The target is the bacterial General stress protein 14: MVKESDVCLKTLVVVAHPNLQQSRVNKRWVEELRKHSGEVTVHDLYGAYPEKVLDIGREQALLAECERLVLQFPLQWYSTPPLLKQWLDEVFTTAWLFGPGGKAVAGKELLLAVSIGGAEETYEAGGLIGYTISELTRPLQAFANQIGMTMLPHFKFHGANQAADEQIESSAERYVRHILTPELDPRIARQRMLNEMKQKMQATL

The starting antibody Fv, numbered sequentially along each chain (H: heavy, L: light; target residues carry no prefix): VH: EVQLVESGGGLVQPGGSLRLSCAASGYDVSKHRMHWVRQAPGKGLEWVGYNIQYRLRENYNEKFKGRFTISSDKSKNTAYLQMNSLRAEDTAVYYCSRGRGVRYLSYWGQGTLVTVSS VL: DIQMTQSPSSLSASVGDRVTITCRASQANSYTLAWYQQKPGKAPKLLIYSASNLQTGVPSRFSGSGSGTDFTLTISSLQPEDFATYYCQEGISQDFTFGQGTKVEIK

Computed backbone of the complex, before any changes:
């Protein structure tokens, strides 16, 4: 018998790694996620679609069940792997997003979990790349805005190819803790604080 | 063990207001969607709306928008349905309900009857 | 709005019969569908989720199938306790729409 108290929100992690079993970081993150199967659904996109022909209806059904969508991927040429781009292009149809019912994903949360081969300092002003991860993922911010999803703070891990095993182990714990934190949206946290201040003022009067 | 208990139903005049309560136990009401579903006598099920307290979000069947408000109080572990400008056609048994996730309603209260008549 | 139409609106059957109830959605996109059972004076009970998955504690004589616009609930061998009204419900959008119900009566 499954205890209800273990399921307070539904998180869908779409993992888009072209070669997941060879990835030290992304593989380890998936292993940690699977210890939380009562709270997280792990969807290995490349594993599910070796022929790269998406079942759009099934993908939309997975999205309908979640409150929080996590896109887990390695940064490849400053962007997503190609199947993740295909998934974004094909699954989020106008009819599904804006047809009758008209709110298929509105208000759901979106979070990026990105592994990056290069060191963090290279992704800053004056670094070899010179752009932050936030700048490079702006197309995904625009996507979230257009479809009514709320973008949450990213999870990032730099230096993936050179990381020591203990750094990778630590990252997996931090990753799961981050994506399972119920209130990650700073705008909601601020609004709640303002509401509590308002109630205290009314009680004092 | 998850339990939901509605209360606050009764007889009310057209144009009146009524607030239903859904007392929850076995889980934290602020961490899940709470749905309200109604059923007019001899009729089918009709979804009213839900709220998500920890995200300060609400969603309503367009039919009830503006007249009905769903809220919750974490300190009392209770959800509420505020019904205003009631009409005879709002006569129904009102259920609170929630699912394991966001869509399939696996836990239901026993219902509370609201009768709107002069 | 997505409309859900169930067929038939009522039926009578004998214990042991195979019973089939259909649900048609007004918009096709292979979305998630649930089936509920409701006995007189009681709250609904979830039977099937995601079109074909059996809820915990539901007897194996119940099954669901379908995709797109057309969905089916089947009771392979009707039992006396299966006398109830059955509702389908779509939920791929964030609004919830129920079918009008199918009443199953025992002869």
């Amino acid at each position: 018998m499954v205890k209800e108290s273990d399921v307070c929100l539904k998180t869908l992690v779409v993992v888009a790694h072209p070669n997941l079993q060879q990835s030290r970081v992304n593989k380890r993150w998936v292993e940690e996620l699977r210890k939380h199967s009562g709270e997280v659904t792990v969807h290995d996109l490349y594993g599910a679609y070796p022929e790269k022909v998406l079942d759009i209806g099934r993908e939309q059904a997975l999205l309908a069940e979640c409150e929080r969508l996590v896109l887990q991927f390695p940064l490849q040429w400053y962007s997503t792997p190609p199947l993740l781009k295909q998934w974004l292009d094909e699954v989020f149809t106008t009819a599904w997003l804006f047809g009758p019912g008209g709110k298929a994903v509105a208000g759901k949360e979106l979070l990026l979990a990105v592994s990056i081969g290069g060191a963090e300092e290279t992704y800053e002003a004056g670094g070899l790349i010179g752009y932050t991860i936030s700048e490079l993922t702006r197309p995904l911010q625009a996507f979230a805005n257009q479809i009514g999803m709320t973008m949450l703070p990213h999870f990032k891990f730099h230096g993936a190819n050179q990381a020591a095993d203990e750094q990778i182990e630590s990252s997996a714990e931090r990753y799961v803790r981050h994506i399972l934190t119920p209130e990650l949206d700073p705008r909601i946290a601020r609004q709640r604080m303002l509401n509590e201040m308002k109630q205290k003022m009314q009680a004092t009067l | 063990e998850v339990q939901l208990v509605e209360s606050g139903g009764g007889l009310v005049q057209p144009g009146g207001s009524l607030r239903l309560s859904c007392a929850a136990s076995g889980y934290d009401v602020s961490k899940h969607r709470m749905h309200w579903v109604r059923q007019a006598p001899g009729k089918g099920l009709e979804w009213v709306g839900y709220n998500i307290q920890y995200r300060l979000r609400e969603n309503y069947n367009e039919k009830f928008k503006g007249r009905f408000t769903i809220s919750s109080d974490k300190s009392k572990n209770t959800a509420y349905l505020q019904m205003n400008s009631l009409r005879a056609e709002d006569t129904a048994v009102y259920y609170c309900s929630r699912g394991r996730g966001v869509r399939y309603l696996s836990y239901w209260g026993q219902g509370t009857l609201v009768t709107v008549s002069s | 709005d997505i409309q859900m139409t169930q067929s038939p609106s009522s039926l009578s059957a004998s214990v042991g019969d195979r019973v089939t109830i259909t649900c048609r959605a007004s918009q096709a996109n292979s979305y998630t569908l649930a089936w509920y059972q409701q006995k007189p004076g009681k709250a609904p009970k979830l039977l099937i989720y995601s079109a074909s998955n059996l809820q915990t504690g539901v007897p194996s004589r119940f099954s669901g199938s379908g995709s797109g616009t057309d969905f089916t609930l089947t009771i392979s061998s009707l039992q006396p306790e299966d006398f109830a009204t059955y509702y389908c419900q779509e939920g791929i959008s964030q609004d919830f729409t129920f079918g009008q119900g199918t009443k199953v009566e025992i002869k």

All structures and binding outcomes here are computed predictions, not measurements.

Trial 1 combines H:p.Ile52Val, H:p.Tyr104Ile and L:p.Ser30Gly. H:Ile52 grazes Glu67, H:Tyr104 in CDR-H3 packs against and hydrogen-bonds to Glu65, and L:Ser30 rests on Gly57. The variant ranks far lower than the start, with no reliable pose. Isoleucine cannot supply the tyrosine's hydrogen bond, but any of the three changes could be responsible.

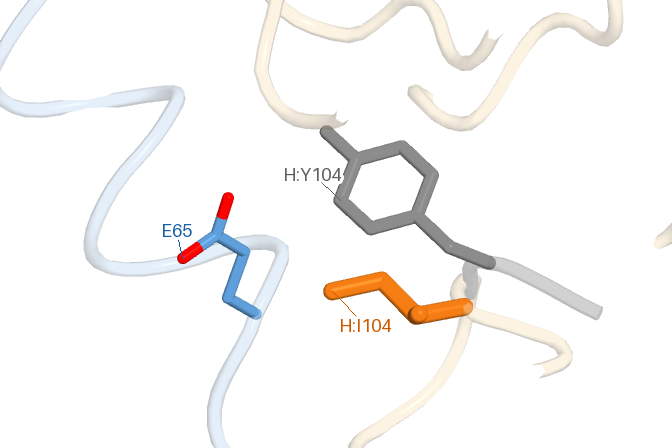
H:p.Tyr104Ile beside Glu65, with the old side chain gray, the new one orange and the target blue. Dashes in these pictures mark polar contacts in a single prediction; only those that persist from model to model count as bonds in the text.

Trial 2 makes H:p.Gln53Glu in CDR-H2, where the glutamine has a backbone hydrogen bond with Arg192. This design ranks higher and becomes the best design so far. Glutamate keeps that bond and adds a salt bridge to Arg192, so the gain probably comes from a complementary charge on a side chain of nearly the same shape.

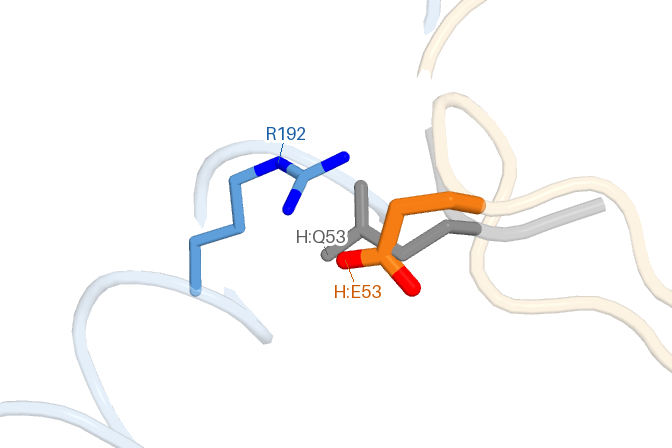
H:p.Gln53Glu beside Arg192.

Trial 3 introduces H:p.Val102Asp in CDR-H3, replacing a valine that packs against Glu65 and Glu67. The result is inferior by the score. Aspartate forms a salt bridge with Lys108 but also sits close to Glu67. Repulsion and lost packing likely outweigh the new ion pair.

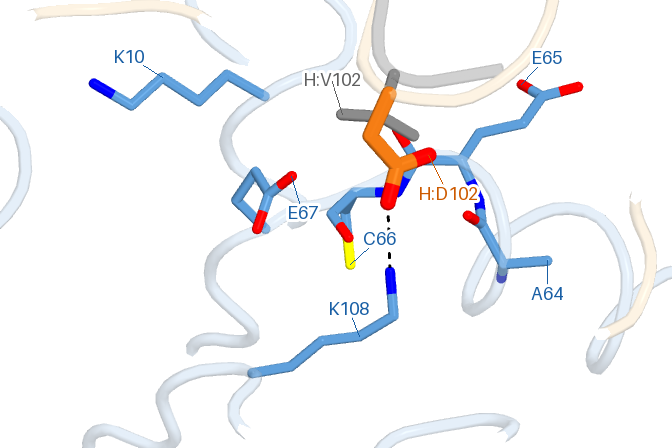
H:p.Val102Asp with Glu65, Glu67, Lys108 and their neighbors.

In trial 4 the changes are H:p.Ile52Arg, H:p.Asn59Pro and H:p.Arg98Ile. H:Ile52 lightly touches Glu67, H:Asn59 hydrogen-bonds to Lys103, and H:Arg98 has no stable contact. The variant ranks far lower, and its placement on the target is uncertain. A long charged side chain or a proline could distort CDR-H2, though the cause cannot be isolated.

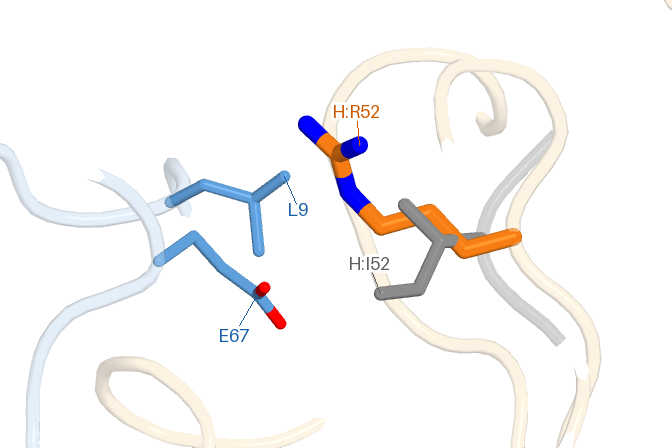
H:p.Ile52Arg near Leu9 and Glu67.

Trial 5 pairs L:p.Tyr31Arg in CDR-L1 with L:p.Ile92Val in CDR-L3. The tyrosine packs against Gly57, and the isoleucine against Gln60 and Trp96. Together the changes rank lower. Arginine only brushes Asp55, Gly57 and Arg58, while the shorter valine just reaches Trp96 and Ala104. Looser packing at either site could explain the decline.

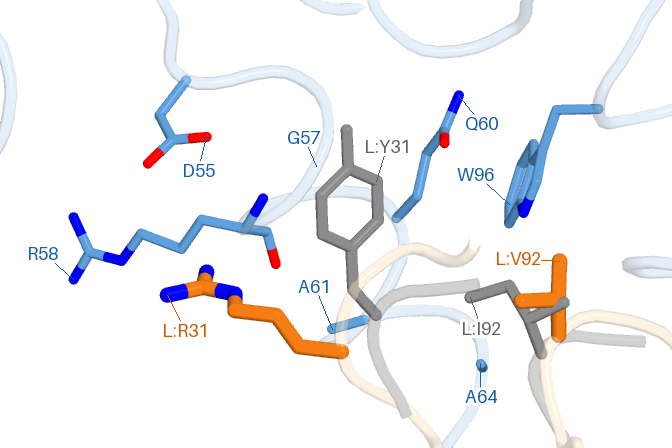
L:p.Tyr31Arg and L:p.Ile92Val among residues including Gly57, Gln60 and Trp96.

Trial 6 tests H:p.Arg33Gly in CDR-H1. The arginine lies against Glu67 and forms a salt bridge with it, despite the like charge of nearby Lys108. By the score, the glycine variant is inferior. Glycine makes no lasting contact, and H:Val102 also loses its packing on Glu67. H:Arg57 picks up a salt bridge to that glutamate, which apparently does not compensate.

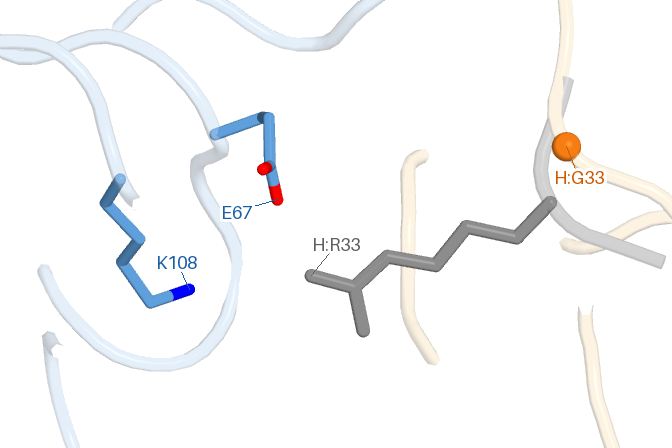
H:p.Arg33Gly with Glu67 and Lys108.

Trial 7 brings together H:p.Gly26Glu, H:p.Tyr54Phe and H:p.Arg98Tyr. H:Tyr54 in CDR-H2 packs against Leu9 and Pro182 and has a backbone hydrogen bond with Arg192; the other two residues have no consistent contact. The combination ranks higher than the best design so far, and all three changes are carried forward. Phenylalanine retains the tyrosine's contacts, suggesting that the hydroxyl is dispensable. H:Glu26 skims the target's N-terminus, and H:Tyr98 stays out of contact. Elsewhere, H:Arg57 gains a salt bridge to Glu67 and H:Arg55 a hydrogen bond to the Pro182 backbone, while other contacts lapse. No single change can take the credit.

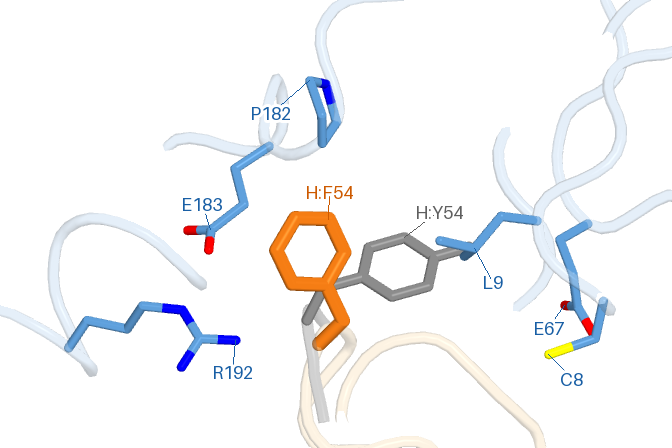
H:p.Tyr54Phe with Leu9, Pro182, Arg192 and nearby residues.

Trial 8 alters CDR-H3 with H:p.Gly101Thr and H:p.Tyr107Pro. The glycine makes only glancing contact with Glu65, as does the tyrosine with Asp6. The new design is superior by the score, so both changes are kept. Threonine hydrogen-bonds to Glu65, while proline has no steady partner. L:Tyr31 now also packs against and hydrogen-bonds to Glu65, although the salt bridges from H:Arg103 to Glu65 and from H:Glu53 to Arg192 disappear. Hydroxyl donors around the carboxylate plausibly help, but the proline may contribute by shaping the loop.

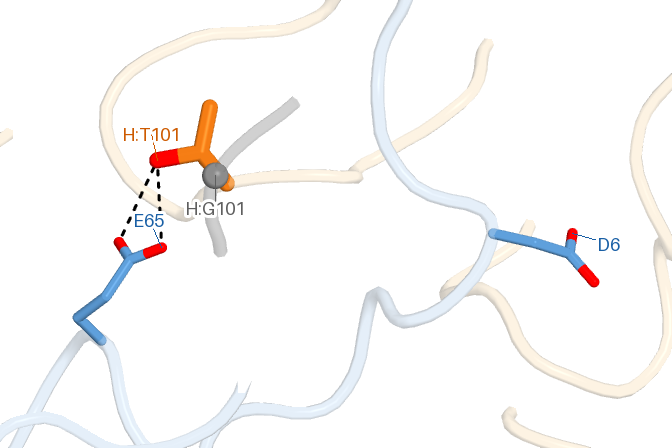
H:p.Gly101Thr with Glu65 and Asp6.

Trial 9 applies H:p.Arg55Leu, H:p.Asn59Ile and L:p.Ser93Ala. H:Arg55 in CDR-H2 packs against Leu9, Glu109 and Ile188, forms a salt bridge with Glu109 and hydrogen-bonds to the Pro182 backbone, though it lies near Arg68. H:Asn59 now has no stable contact, and L:Ser93 rests on Gly101. This variant ranks far lower than the best design so far. Leucine packs against Leu9 and Glu67, H:Ile59 grazes Ala106, and L:Ala93 contacts Ala104. Loss of the arginine's polar bonds is a likely cost, though it is not tested alone.

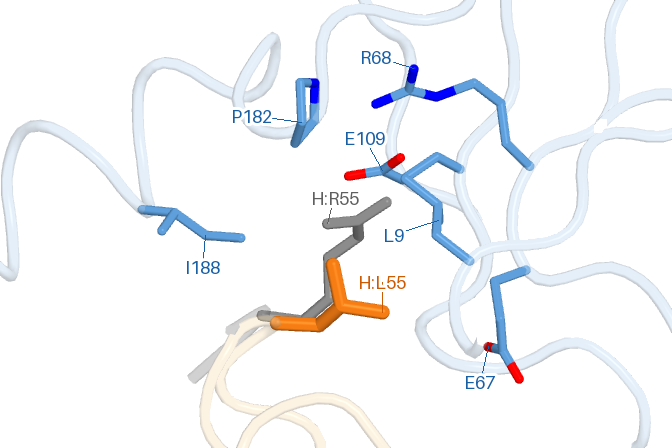
H:p.Arg55Leu with Leu9, Glu67, Glu109, Pro182 and their neighbors.

For trial 10, H:p.Phe54Arg accompanies L:p.Ile92Ser. The phenylalanine lies against Pro182 and has a backbone hydrogen bond with Arg192, while the isoleucine engages Trp96 through packing and a backbone hydrogen bond. The pair is far inferior by the score. Arginine keeps the phenylalanine's contacts and adds Glu183, but serine leaves Trp96 and only brushes Ala64. The lost tryptophan contact may matter, as may placing a positive charge near Arg192.

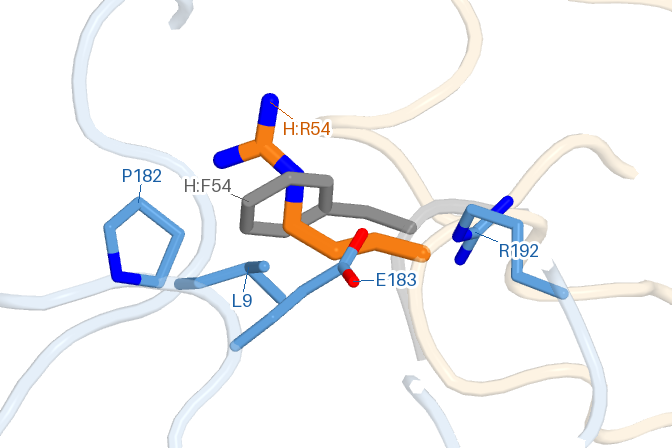
H:p.Phe54Arg with Leu9, Pro182, Glu183 and Arg192.

Trial 11 changes the same residues, which pack against Pro182 and Trp96 respectively, with H:p.Phe54Tyr and L:p.Ile92Tyr. The design ranks far lower. H:Tyr54 keeps the backbone bond with Arg192 but loses Pro182, and L:Tyr92 packs against Trp96 without the backbone bond. L:Tyr31 also loses its hydrogen bond to Glu65. Since earlier designs accommodate H:Tyr54, the bulkier residue at L:92 is a reasonable, unproven suspect.

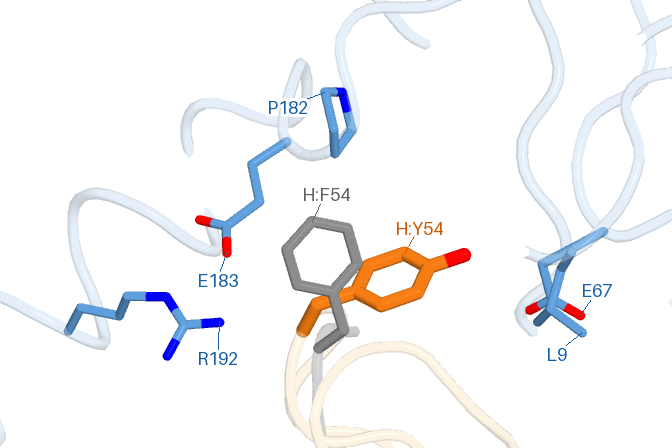
H:p.Phe54Tyr near Leu9, Pro182, Glu183 and Arg192.

Trial 12 consists of H:p.Leu56Glu and H:p.Thr101Arg. The leucine in CDR-H2 lies against helical Ile188 and Gln191, and the threonine hydrogen-bonds to Glu65. The score places this variant far lower. Glutamate retains only Ile188, arginine scarcely reaches Glu65, and H:Val102 loses its backbone bond to Glu65. A charge probably suits Ile188 poorly, and the long arginine may not fit where threonine does, despite facing an acid.

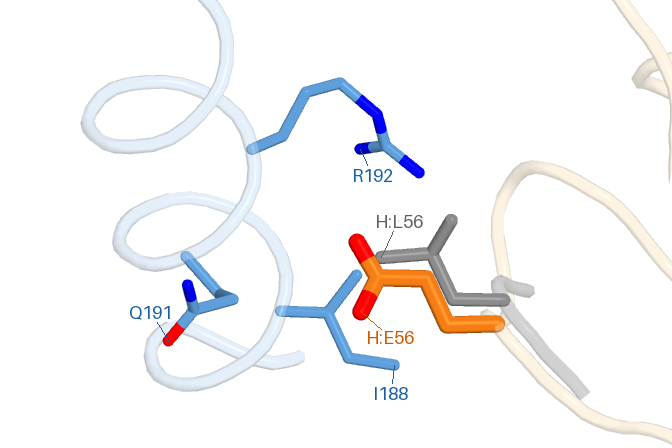
H:p.Leu56Glu with Ile188, Gln191 and Arg192.

Trial 13 makes the single change L:p.Tyr31Ile. The tyrosine packs against Ala61 and Glu65 and hydrogen-bonds to the latter. With isoleucine, the design is far inferior by the score. Only the Ala61 contact survives, and H:Thr101 and H:Val102 lose their hydrogen bonds to Glu65 too. The tyrosine's reach and hydroxyl seem to support a network spanning both chains, which a new salt bridge from H:Arg103 to Glu65 does not replace.

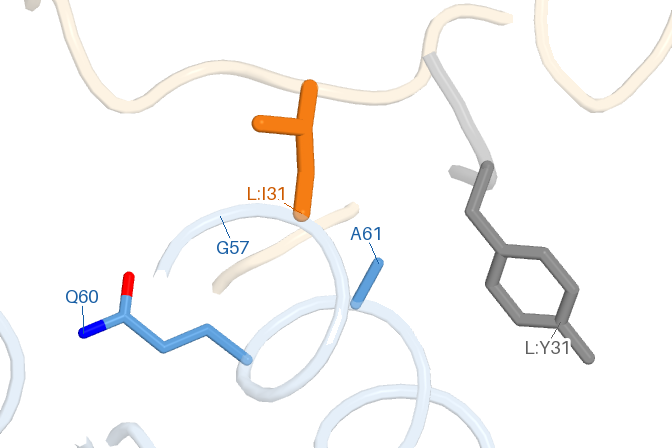
L:p.Tyr31Ile near Gly57, Gln60 and Ala61, with the old binder overlaid on the new pose.

Trial 14 examines L:p.Asn29His in CDR-L1, where asparagine hydrogen-bonds to the backbone of Gly57. The histidine variant ranks far lower. Its ring loses that bond and merely grazes Trp96, while the bonds from H:Thr101 and H:Val102 to Glu65 vanish. The compact amide may help set the pose of the whole Fv.

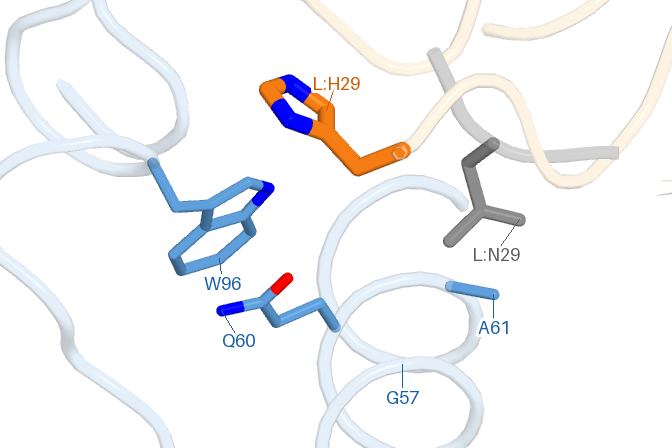
L:p.Asn29His with Gly57, Gln60, Ala61 and Trp96.

Trial 15 joins H:p.Arg55Pro with L:p.Asn29Leu. The arginine binds Glu109 and the Pro182 backbone amid its packing contacts, and the asparagine binds the Gly57 backbone. The outcome is far inferior by the score, and no dependable pose emerges. Neither new side chain can form hydrogen bonds, and proline may also strain CDR-H2, so either change could account for the drop.

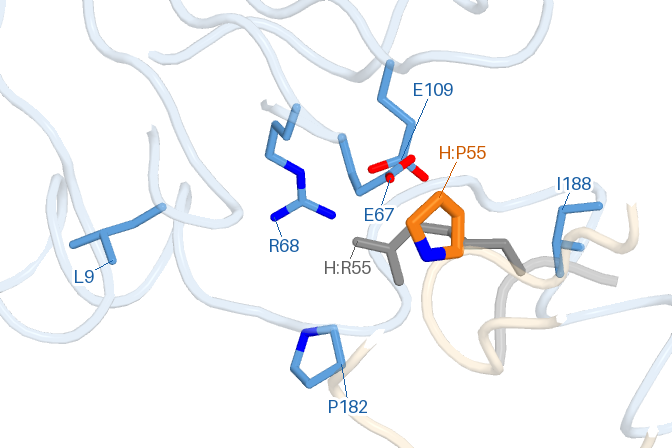
H:p.Arg55Pro near Leu9, Glu109, Pro182 and Ile188.

Trial 16 makes H:p.His32Lys in CDR-H1, where histidine packs against Cys8. The variant ranks far lower than the best design so far. Lysine trades that packing for a salt bridge with Glu4, and both L:Tyr31 and H:Val102 lose their hydrogen bonds to Glu65. An ion pair near the target's N-terminus seems a poor exchange for these contacts.

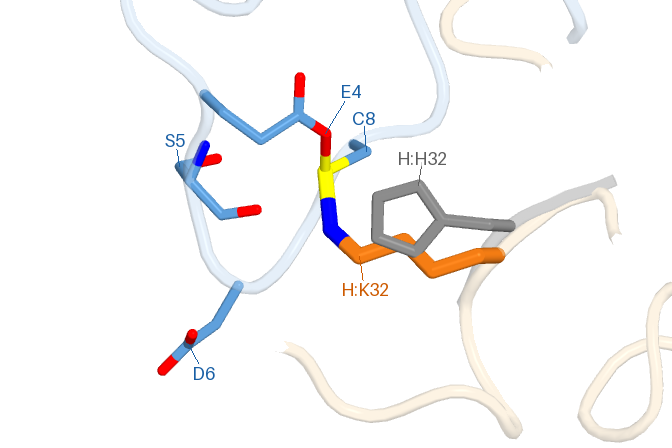
H:p.His32Lys with Glu4, Ser5, Asp6 and Cys8.

The best design overall comes from trial 8 and carries H:p.Gly26Glu, H:p.Gln53Glu, H:p.Tyr54Phe, H:p.Arg98Tyr, H:p.Gly101Thr and H:p.Tyr107Pro. It ranks far higher than the start, and its interface is predicted with confidence.

Its sequence: VH: EVQLVESGGGLVQPGGSLRLSCAASEYDVSKHRMHWVRQAPGKGLEWVGYNIEFRLRENYNEKFKGRFTISSDKSKNTAYLQMNSLRAEDTAVYYCSYGRTVRYLSPWGQGTLVTVSS VL: DIQMTQSPSSLSASVGDRVTITCRASQANSYTLAWYQQKPGKAPKLLIYSASNLQTGVPSRFSGSGSGTDFTLTISSLQPEDFATYYCQEGISQDFTFGQGTKVEIK

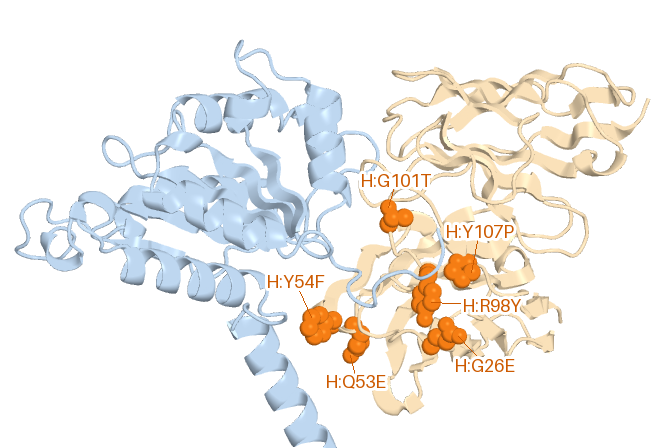
The final complex, with the target pale blue, the binder pale orange and the side chains that differ from the start as orange spheres.

Against this target, the predictions favor hydrogen bonds to Glu65 from an aromatic hydroxyl at L:31 and a small polar residue at H:101, with a compact nonpolar residue beside them at H:102. They favor arginines facing the other glutamates, H:Arg33 and H:Arg57 at Glu67 and H:Arg55 at Glu109. Glutamate is preferred to glutamine at H:53, although its salt bridge to Arg192 is absent from the final model.

The preferred packing comes from histidine at H:32 on Cys8 and, on evidence from combined changes, an aromatic ring at H:54 on Pro182, leucine at H:56 on Ile188 and isoleucine at L:92 on Trp96. Target backbone provides further anchors, notably Gly57 for L:Asn29, and Lys103 and Ala106 for L:Gln94, which is never varied. The predictions disfavor an acid at H:102, removal of the arginine at H:33, and changes that disturb the bonds around Glu65, even when they offer a new salt bridge.